# Tuning an antibody Fv against a DUF4136 domain-containing protein

The target is a DUF4136 domain-containing protein from a Verrucomicrobiales bacterium: MKTLLCALLLTATLGCQSGSARVEQLFGGPQTMAALRAPDSTLAWRTSAKFAVKEGTETKGKLADYVILNGPVPVKESISTAIAGLLKKDIYEWNMAKGCEPIPGVAIEYTKGGDKLLIFFCFECDILLTYLNSKRVGGEDFDRIHRALAIEVKKIFTNDPAIQKL

The starting Fv is: VH: EVQLVESGGGLVQPGRSLKLSCLASGSTFSIFSMKWIRQAPGKGLEWVASISRTEAFIYYADTVKGRFTISRDNARNTLYLQMTSLRSEDTALYYCAADKSHKKYIDLDFWGPGTVVTVSS VL: EIVLTQSPTTMAASPGEKVTLNCLASSSIKFITWYQQKSGASPKLWIYGTSNLASGVPNRFSGSGSGTSYSLAISSMEAEDVATYYCLHSNVFTPATFGAGTKLELK

Folding the sequences together gives this model.
């Protein structure tokens, strides 16, 4: 979303594109936001990239572009709701440039009515990636909610030393 | 430190194909995001294509989209650029370049010496 | 999508003069990267993250800017600074883009 859109004339029916419209687009549109708001189920995985896994380490398959280290783990509704509450707010620094390629350690999948919203989190980069039904639809920073997300993710992976150090 | 050496350049006729290679040594190739950058004689730098470490992020300049394919073989420490339907405006010195991903501030730290591609009738 | 416009296209400076090279982005960005290219050589990373000097870059160089306007400055021109300087914008989510370059010559 560019400042050019905000340079349009303000009218009674149209203003600048809002931050909530950009958040919807990050998650694949208004229907996908329903999966985030009121999912039928939520699952989580520990993930990595193939090149980052030590030779000889067994992986459990792939999620989109990444490899599974552990999971799925069902996510309690209270934790699922807390994470969704953080993500759906306009907390993003839109147009932030980062040179970091994410190697996500955590993936969370919100499922509703056959749609699967899969979100990867890289806490080293503070970058999340969004996939709708295995197709990448967005990516953005989460610097402003790093701590709050880490608190919730620690509740999911209680026996994971790397997660507990977040 | 990584050292990069391009090869596969040459003189070709318009409409033909050519495959460039970039061999990396001195460091683990798989930790680098890679780009092809070209420079026409007497002209500036032009980004051509990018491929991330995981290959999850692949991009092309509009001028080459649909004709060029970037790929990597991490087992062989080699980056490739497959060029098809070559045109005279593709004539340039082709560099491979690498960045070591960091949180905010990393760009192309390492460059090869380049390989020359000349597309002429 | 981002277009980088470098100015001036060519600049000449005497030894000891201050030099300022400009890079204008078509829309707001968070940082810029600068490269130095000497005649017949590969480009070298010069300034990253807008203001951080790459390894081996003399302290007479500095970078600054925000939003759409960025600059590279040399506090006192040296003969060895003769080169073409390019700005770059790149991130993991978008295609990369270079400015057209500024050729810095000795007066």
């Amino acid at each position: 979303m560019k400042t050019l859109l905000c340079a349009l004339l303000l009218t009674a029916t149209l203003g600048c594109q809002s931050g909530s419209a950009r958040v919807e687009q990050l998650f694949g549109g208004p229907q996908t936001m329903a999966a985030l708001r009121a999912p039928d189920s939520t699952l989580a995985w520990r993930t990595s990239a193939k090149f980052a896994v030590k030779e000889g380490t067994e992986t459990k398959g792939k999620l989109a572009d990444y490899v599974i280290l552990n999971g799925p783990v069902p996510v309690k509704e209270s934790i699922s709701t807390a994470i969704a509450g953080l993500l759906k707010k306009d907390i993003y620094e839109w147009n932030m440039a980062k040179g970091c390629e994410p190697i996500p350690g955590v993936a969370i999948e919100y499922t509703k009515g056959g749609d699967k919203l899969l979100i990867f989190f890289c806490f080293e980069c503070d970058i999340l990636l969004t996939y709708l039904n295995s197709k990448r639809v967005g990516g953005e920073d989460f610097d402003r909610i790093h701590r709050a997300l880490a608190i919730e993710v620690k509740k999911i992976f209680t026996n994971d030393p790397a997660i507990q150090k977040l | 430190e990584v050292q990069l050496v391009e090869s596969g350049g040459g003189l070709v006729q318009p409409g033909r194909s050519l495959k460039l290679s970039c061999l990396a040594s001195g460091s683990t190739f798989s930790i680098f995001s890679m780009k092809w950058i070209r420079q026409a004689p007497g002209k500036g730098l032009e980004w051509v294509a990018s491929i991330s470490r995981t290959e999850a992020f692949i991009y092309y300049a509009d001028t080459v989209k649909g004709r060029f394919t970037i790929s990597r073989d991490n087992a062989r420490n080699t980056l490739y650029l497959q060029m098809t339907s070559l045109r005279s405006e593709d004539t340039a010195l082709y560099y491979c370049a690498a960045d070591k991903s960091h949180k905010k501030y990393i760009d192309l730290d390492f460059w090869g010496p380049g390989t020359v591609v000349t597309v002429s009738s | 999508e981002i277009v980088l416009t470098q100015s001036p296209t060519t600049m000449a400076a005497s030894p000891g003069e201050k030099v300022t090279l400009n890079c204008l982005a078509s829309s707001s960005i968070k940082f810029i990267t600068w490269y130095q290219q000497k005649s017949g050589a590969s480009p070298k990373l010069w300034i990253y993250g807008t203001s951080n000097l790459a390894s081996g870059v003399p302290n007479r160089f500095s970078g600054s800017g925000s939003g759409t306007s960025y600059s590279l400055a040399i506090s006192s021109m040296e003969a060895e600074d003769v080169a073409t300087y390019y700005c770059l914008h790149s991130n993991v989510f978008t295609p990369a883009t270079f400015g057209a370059g500024t050729k810095l010559e000795l007066k």

The site centres on a target loop from Glu93 to Pro102, alongside Phe51, Asp65, Tyr66 and a strand surface that includes Ile127, Leu129, Arg136, Gly139 and Glu140. Binder residues are marked VH or VL, and unmarked residues are the target's. Numbering is sequential along each chain. All structures and binding effects here are computed, not measured.

## CDR-H3 and CDR-L3 along the target loop

Round 1. Does VH K103R improve binding, or is it a liability?

Prediction: Neither; it is about neutral, and the starting design remains the running best. The lysine hydrogen-bonds to the backbone of Glu124, whereas arginine only grazes Gly99 and Cys100. A new backbone hydrogen bond between VH Lys104 and Gly99 may offset the loss.

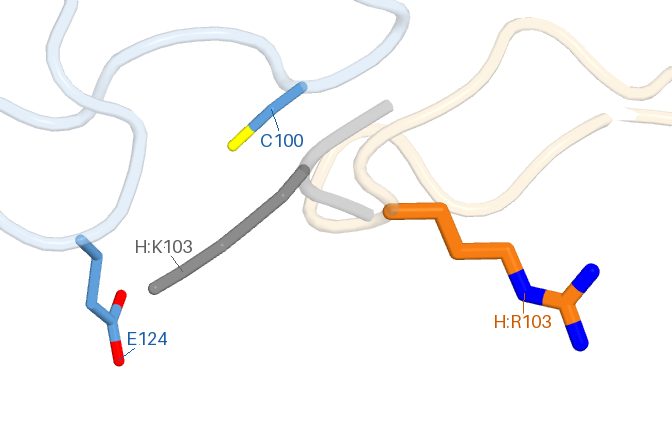
VH K103R, with the old side chain in gray, the new one in orange, and target Cys100 and Glu124 in blue. Dashes in these pictures mark polar contacts in a single prediction; the discussion ignores those that don't recur across predictions.

Round 2. How would VL N91S change the binder's engagement with the target?

Prediction: It strengthens engagement and becomes the running best. Both asparagine and serine rest against Ala97, and elsewhere VH Arg53 stops packing against Glu101. These contacts do not explain the gain, though a smaller side chain may fit more easily beside the loop.

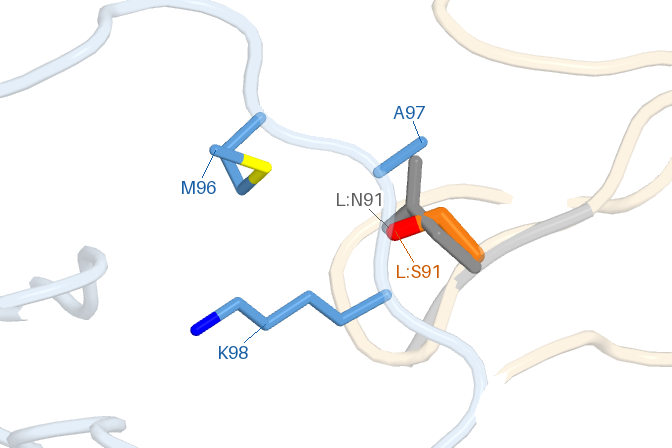
VL N91S beside target Met96, Ala97 and Lys98.

## CDR-H2 and the surroundings of Glu101

Round 3. Does a variant with VH A56L and VL V92I gain or lose affinity?

Prediction: It gains affinity, and both substitutions are carried forward. VH Leu56 keeps alanine's contact with Asp65 and its backbone hydrogen bond to Arg136, and also reaches Tyr66. VL Ile92, like valine, touches Glu101 and bonds backbone to backbone with Lys98. Nearby VL residues add contacts with Asn95 and Met96. Extra hydrophobic packing on Tyr66 is a plausible cause, but neither substitution is tested alone.

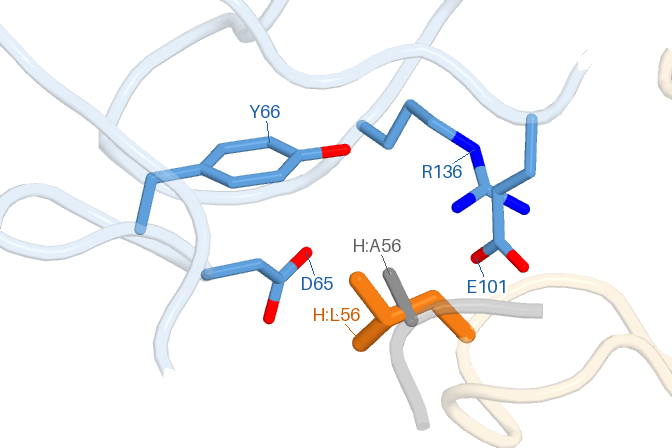
VH A56L with target Asp65, Tyr66, Glu101 and Arg136.

Round 4. Is VH S52N a help to binding or a liability?

Prediction: It is a major liability, so serine stays. Either side chain hydrogen-bonds to Glu101, but with asparagine the backbones of VH Arg53 and VH Thr54 lose their bonds to that residue. The longer side chain probably displaces the glutamate from a snug cradle of hydrogen-bond donors.

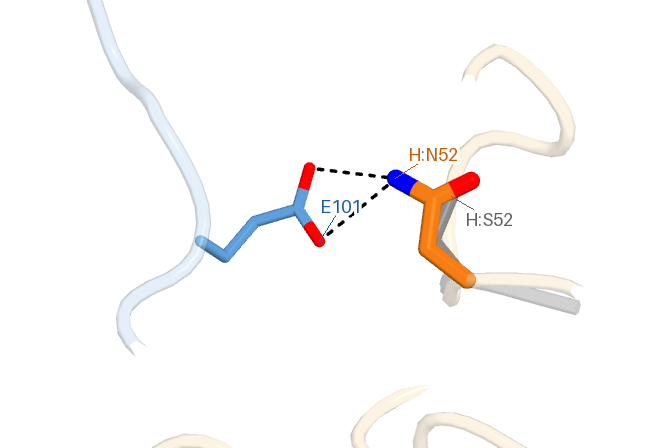
VH S52N next to target Glu101.

Round 5. What would VH L56F do to engagement with the target?

Prediction: It weakens engagement sharply, and leucine is kept. Leucine lies against Asp65 and Tyr66, while the phenylalanine variant cannot be placed reliably, leaving its contacts unknown. A rigid ring may be too bulky here.

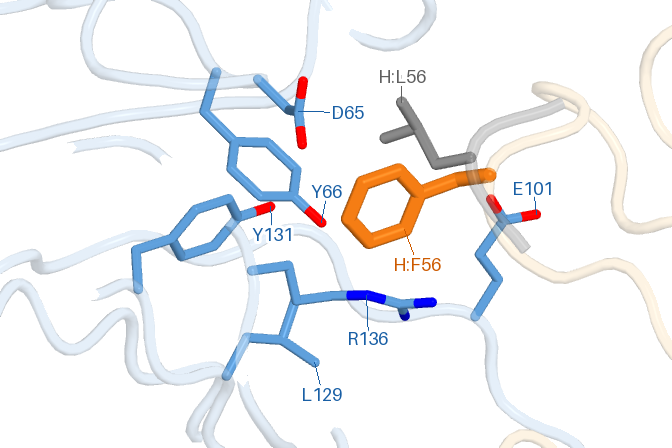
VH L56F among target residues including Asp65, Tyr66 and Arg136.

Round 6. Does the VH T54S variant gain or lose affinity?

Prediction: It gains affinity and is the new running best. Serine preserves threonine's contact with Phe51 and its side-chain and backbone hydrogen bonds to Glu101, giving up only the packing against Glu101. VL Ile92 shifts its packing from Glu101 to Lys98, which VL Phe93 now also meets. The hydroxyl seems to be the useful part, and shedding the methyl may ease the fit.

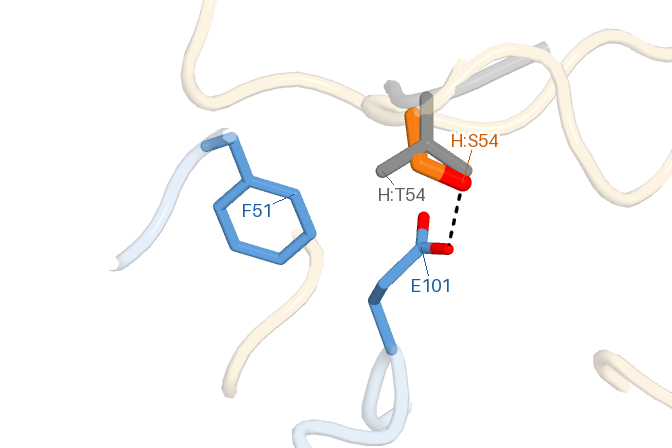
VH T54S with target Phe51 and Glu101.

## The strand surface and the CDR-L1 edge

Round 7. Do VH F57D and VL K30H together improve binding, or are they a liability?

Prediction: They are a serious liability, and neither is kept. VH Phe57 covers Glu101, Pro102, Leu129 and Arg136. Aspartate forms a salt bridge with Arg136, but abandons that packing and puts a negative charge near Glu101. VL His30 still touches Glu93 and Met96, without lysine's salt bridge to Glu93. Either change could account for the drop.

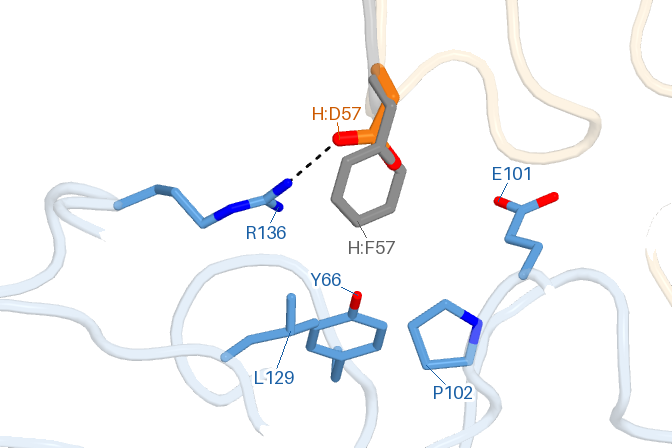
VH F57D with target Tyr66, Glu101, Pro102, Leu129 and Arg136.

Round 8. How would VH F57L with VL S27I change engagement?

Prediction: The pair weakens it greatly, and the running best stands. In place of the ring's broad contact, VH Leu57 only brushes Arg136, and CDR-H3 loses backbone bonds to Gly99 and Cys100. VL position 27 scarcely meets the target as serine or isoleucine. Suspicion falls on the missing ring, although this round cannot separate the substitutions.

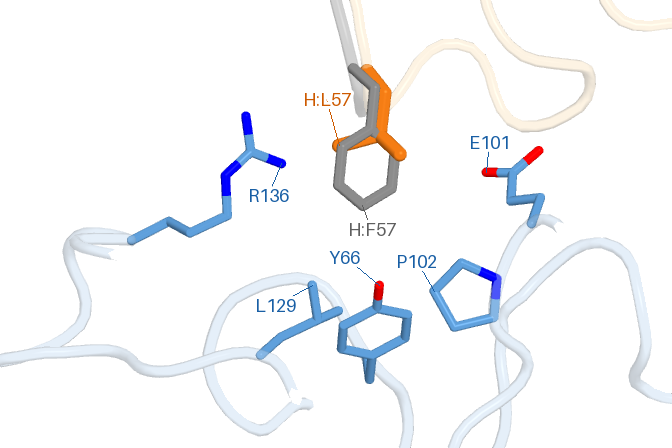
VH F57L near target Glu101, Pro102, Leu129 and Arg136.

Round 9. Is affinity gained or lost with VL F31H and VL F93E?

Prediction: Much affinity is lost, so both phenylalanines stay. VL Phe31 lies against Met96 and Ala97, while histidine hardly reaches Ala97. VL Phe93 spans Lys98, Ile127, Gly139 and Glu140, while glutamate just skims Leu129 and Gly139. Polar replacements probably suit these partly hydrophobic patches poorly, but their separate costs are unknown.

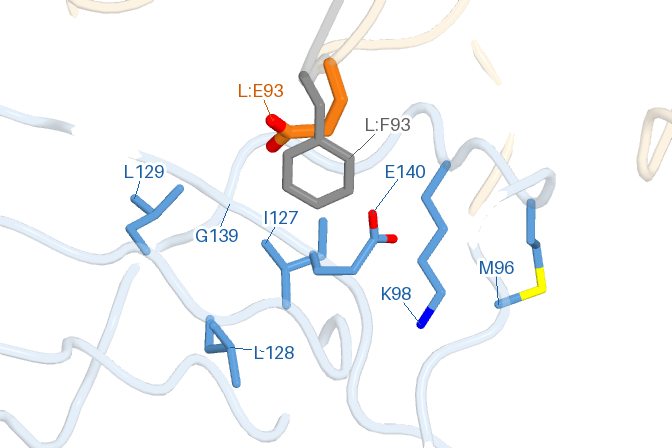
VL F93E with target residues including Lys98, Ile127, Leu129, Gly139 and Glu140.

## CDR-L3 at Ala97 and CDR-H2 at Arg136

Round 10. Does VL S91F improve binding, or is it a liability?

Prediction: It is a liability, and serine is retained. In the running best, VL Ser91 touches Ala97 and hydrogen-bonds to the backbone of Met96 and Lys98. Phenylalanine packs along Asn95, Met96 and Ala97 but loses those bonds, and CDR-H3 loses backbone bonds to Gly99 and Cys100. The added bulk may push the target loop out of position.

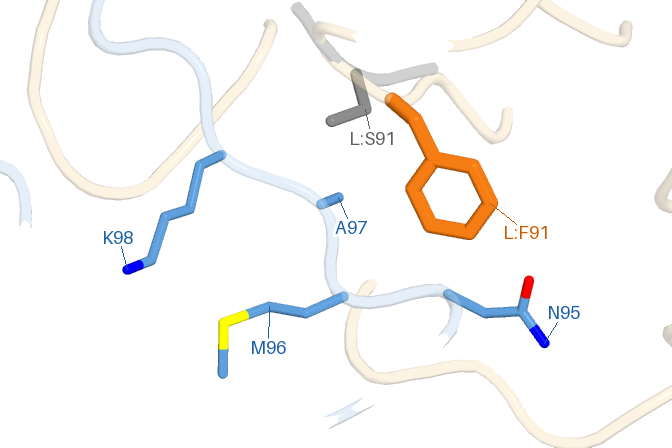
VL S91F beside target Asn95, Met96, Ala97 and Lys98.

Round 11. How would VH L56I, VL S27G and VL S91E together alter engagement?

Prediction: They weaken it severely, and none is adopted. VH Ile56 still meets Asp65 and Tyr66 but lacks the backbone bond to Arg136. VL Gly27 gives up only faint contacts. VL Glu91 trades serine's hydrogen bonds and Ala97 contact for packing against Asn95, and VL Ile92 loses its backbone bond with Lys98. Disrupted hydrogen bonding is a likely cause, though no single substitution can be blamed.

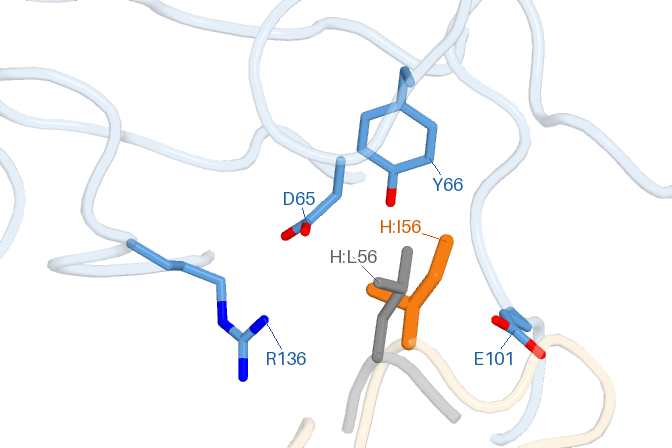
VH L56I with target Asp65, Tyr66, Glu101 and Arg136.

Round 12. Does the variant with VH F57L alone gain or lose affinity?

Prediction: It loses a great deal, and phenylalanine stays. Leucine makes only glancing contact with Glu101, Pro102 and Arg136 and misses Leu129, while VH Leu56 loses its backbone bond to Arg136. This substitution is therefore enough for a drop like that of round 8. Hydrophobicity alone apparently cannot replace a broad, flat ring.

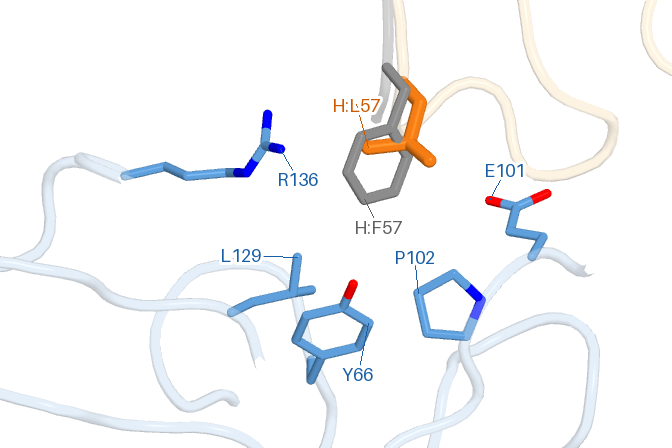
VH F57L with target Tyr66, Glu101, Pro102, Leu129 and Arg136.

## Both chains along Asn95 to Cys100

Round 13. Do VH I106V, VL F31Y and VL S90Y improve binding, or are they a liability?

Prediction: They improve binding, and all three join the running best. VH Val106 packs against Ala97 and Lys98, whereas isoleucine meets Gly99. VL Tyr31 keeps the ring contact with Met96 and Ala97, and VL position 90 remains marginal. VL Lys30 gains backbone bonds with Asn95 and Ala97, while VL Ser91 loses its bonds to Met96 and Lys98. The loop seems to settle closer to CDR-L1, and the credit belongs to the set.

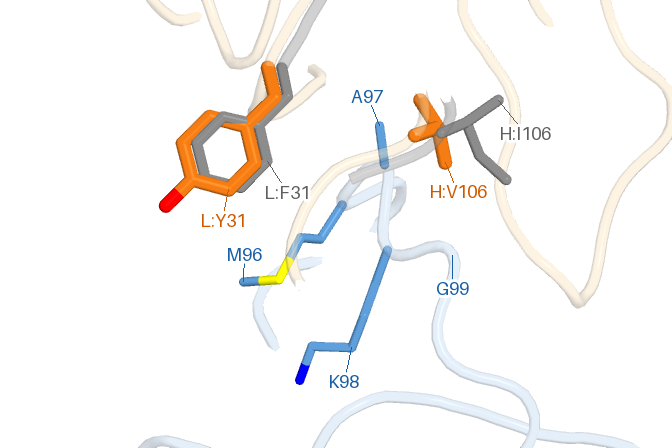
VH I106V and VL F31Y with target Met96, Ala97, Lys98 and Gly99.

Round 14. How would VH H102W change engagement with the target?

Prediction: It leaves engagement about unchanged and is not adopted. Histidine and tryptophan each just graze Cys100, so the larger ring appears to find no extra surface to use.

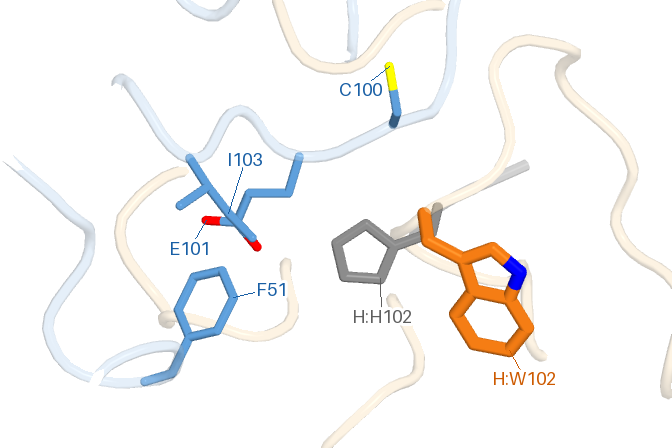
VH H102W near target Phe51, Cys100, Glu101 and Ile103.

## The whole interface

The overall best is the round 13 design, predicted to bind far better than the start, with a confidently modelled interface. It carries VH T54S, A56L and I106V, and VL F31Y, S90Y, N91S and V92I.

Its sequence is: VH: EVQLVESGGGLVQPGRSLKLSCLASGSTFSIFSMKWIRQAPGKGLEWVASISRSELFIYYADTVKGRFTISRDNARNTLYLQMTSLRSEDTALYYCAADKSHKKYVDLDFWGPGTVVTVSS VL: EIVLTQSPTTMAASPGEKVTLNCLASSSIKYITWYQQKSGASPKLWIYGTSNLASGVPNRFSGSGSGTSYSLAISSMEAEDVATYYCLHYSIFTPATFGAGTKLELK

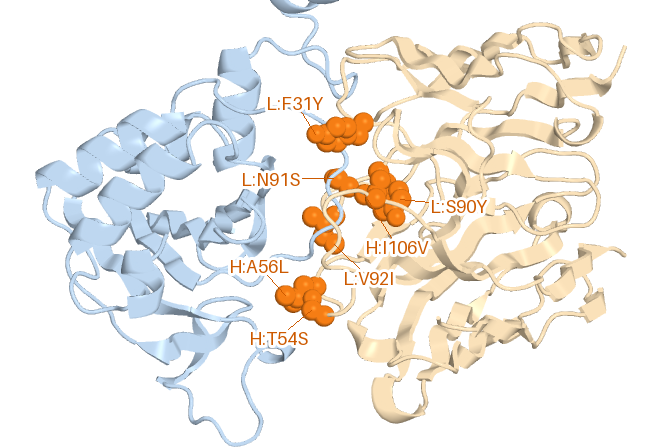
The final complex, with the target in pale blue, the binder in pale orange and side chains that differ from the start as orange spheres.

What does this target want from a binder?

In CDR-H2, the predictions favor small hydroxyl side chains at VH 52 and 54, which work with the backbone to hold Glu101. They favor phenylalanine at VH 57, over Pro102, Leu129 and Arg136, and leucine at VH 56, against Asp65 and Tyr66.

Along the target loop, the favored design relies on backbone hydrogen bonds from both chains, a small serine at VL 91 and a salt bridge from VL Lys30 to Glu93. It places aliphatic residues at VH 106 and VL 92, an aromatic ring at VL 31 against Met96 and Ala97, and another at VL 93 over Ile127 and Leu129. Apart from VL 91, these positions are tested only in combinations.

The predictions argue against extra bulk at VH 52 or VL 91, phenylalanine at VH 56 and removal of the ring at VH 57. Less certainly, they disfavor replacing the rings at VL 31 and 93 with histidine and glutamate. Larger side chains at VH 102 and 103 bring no predicted benefit.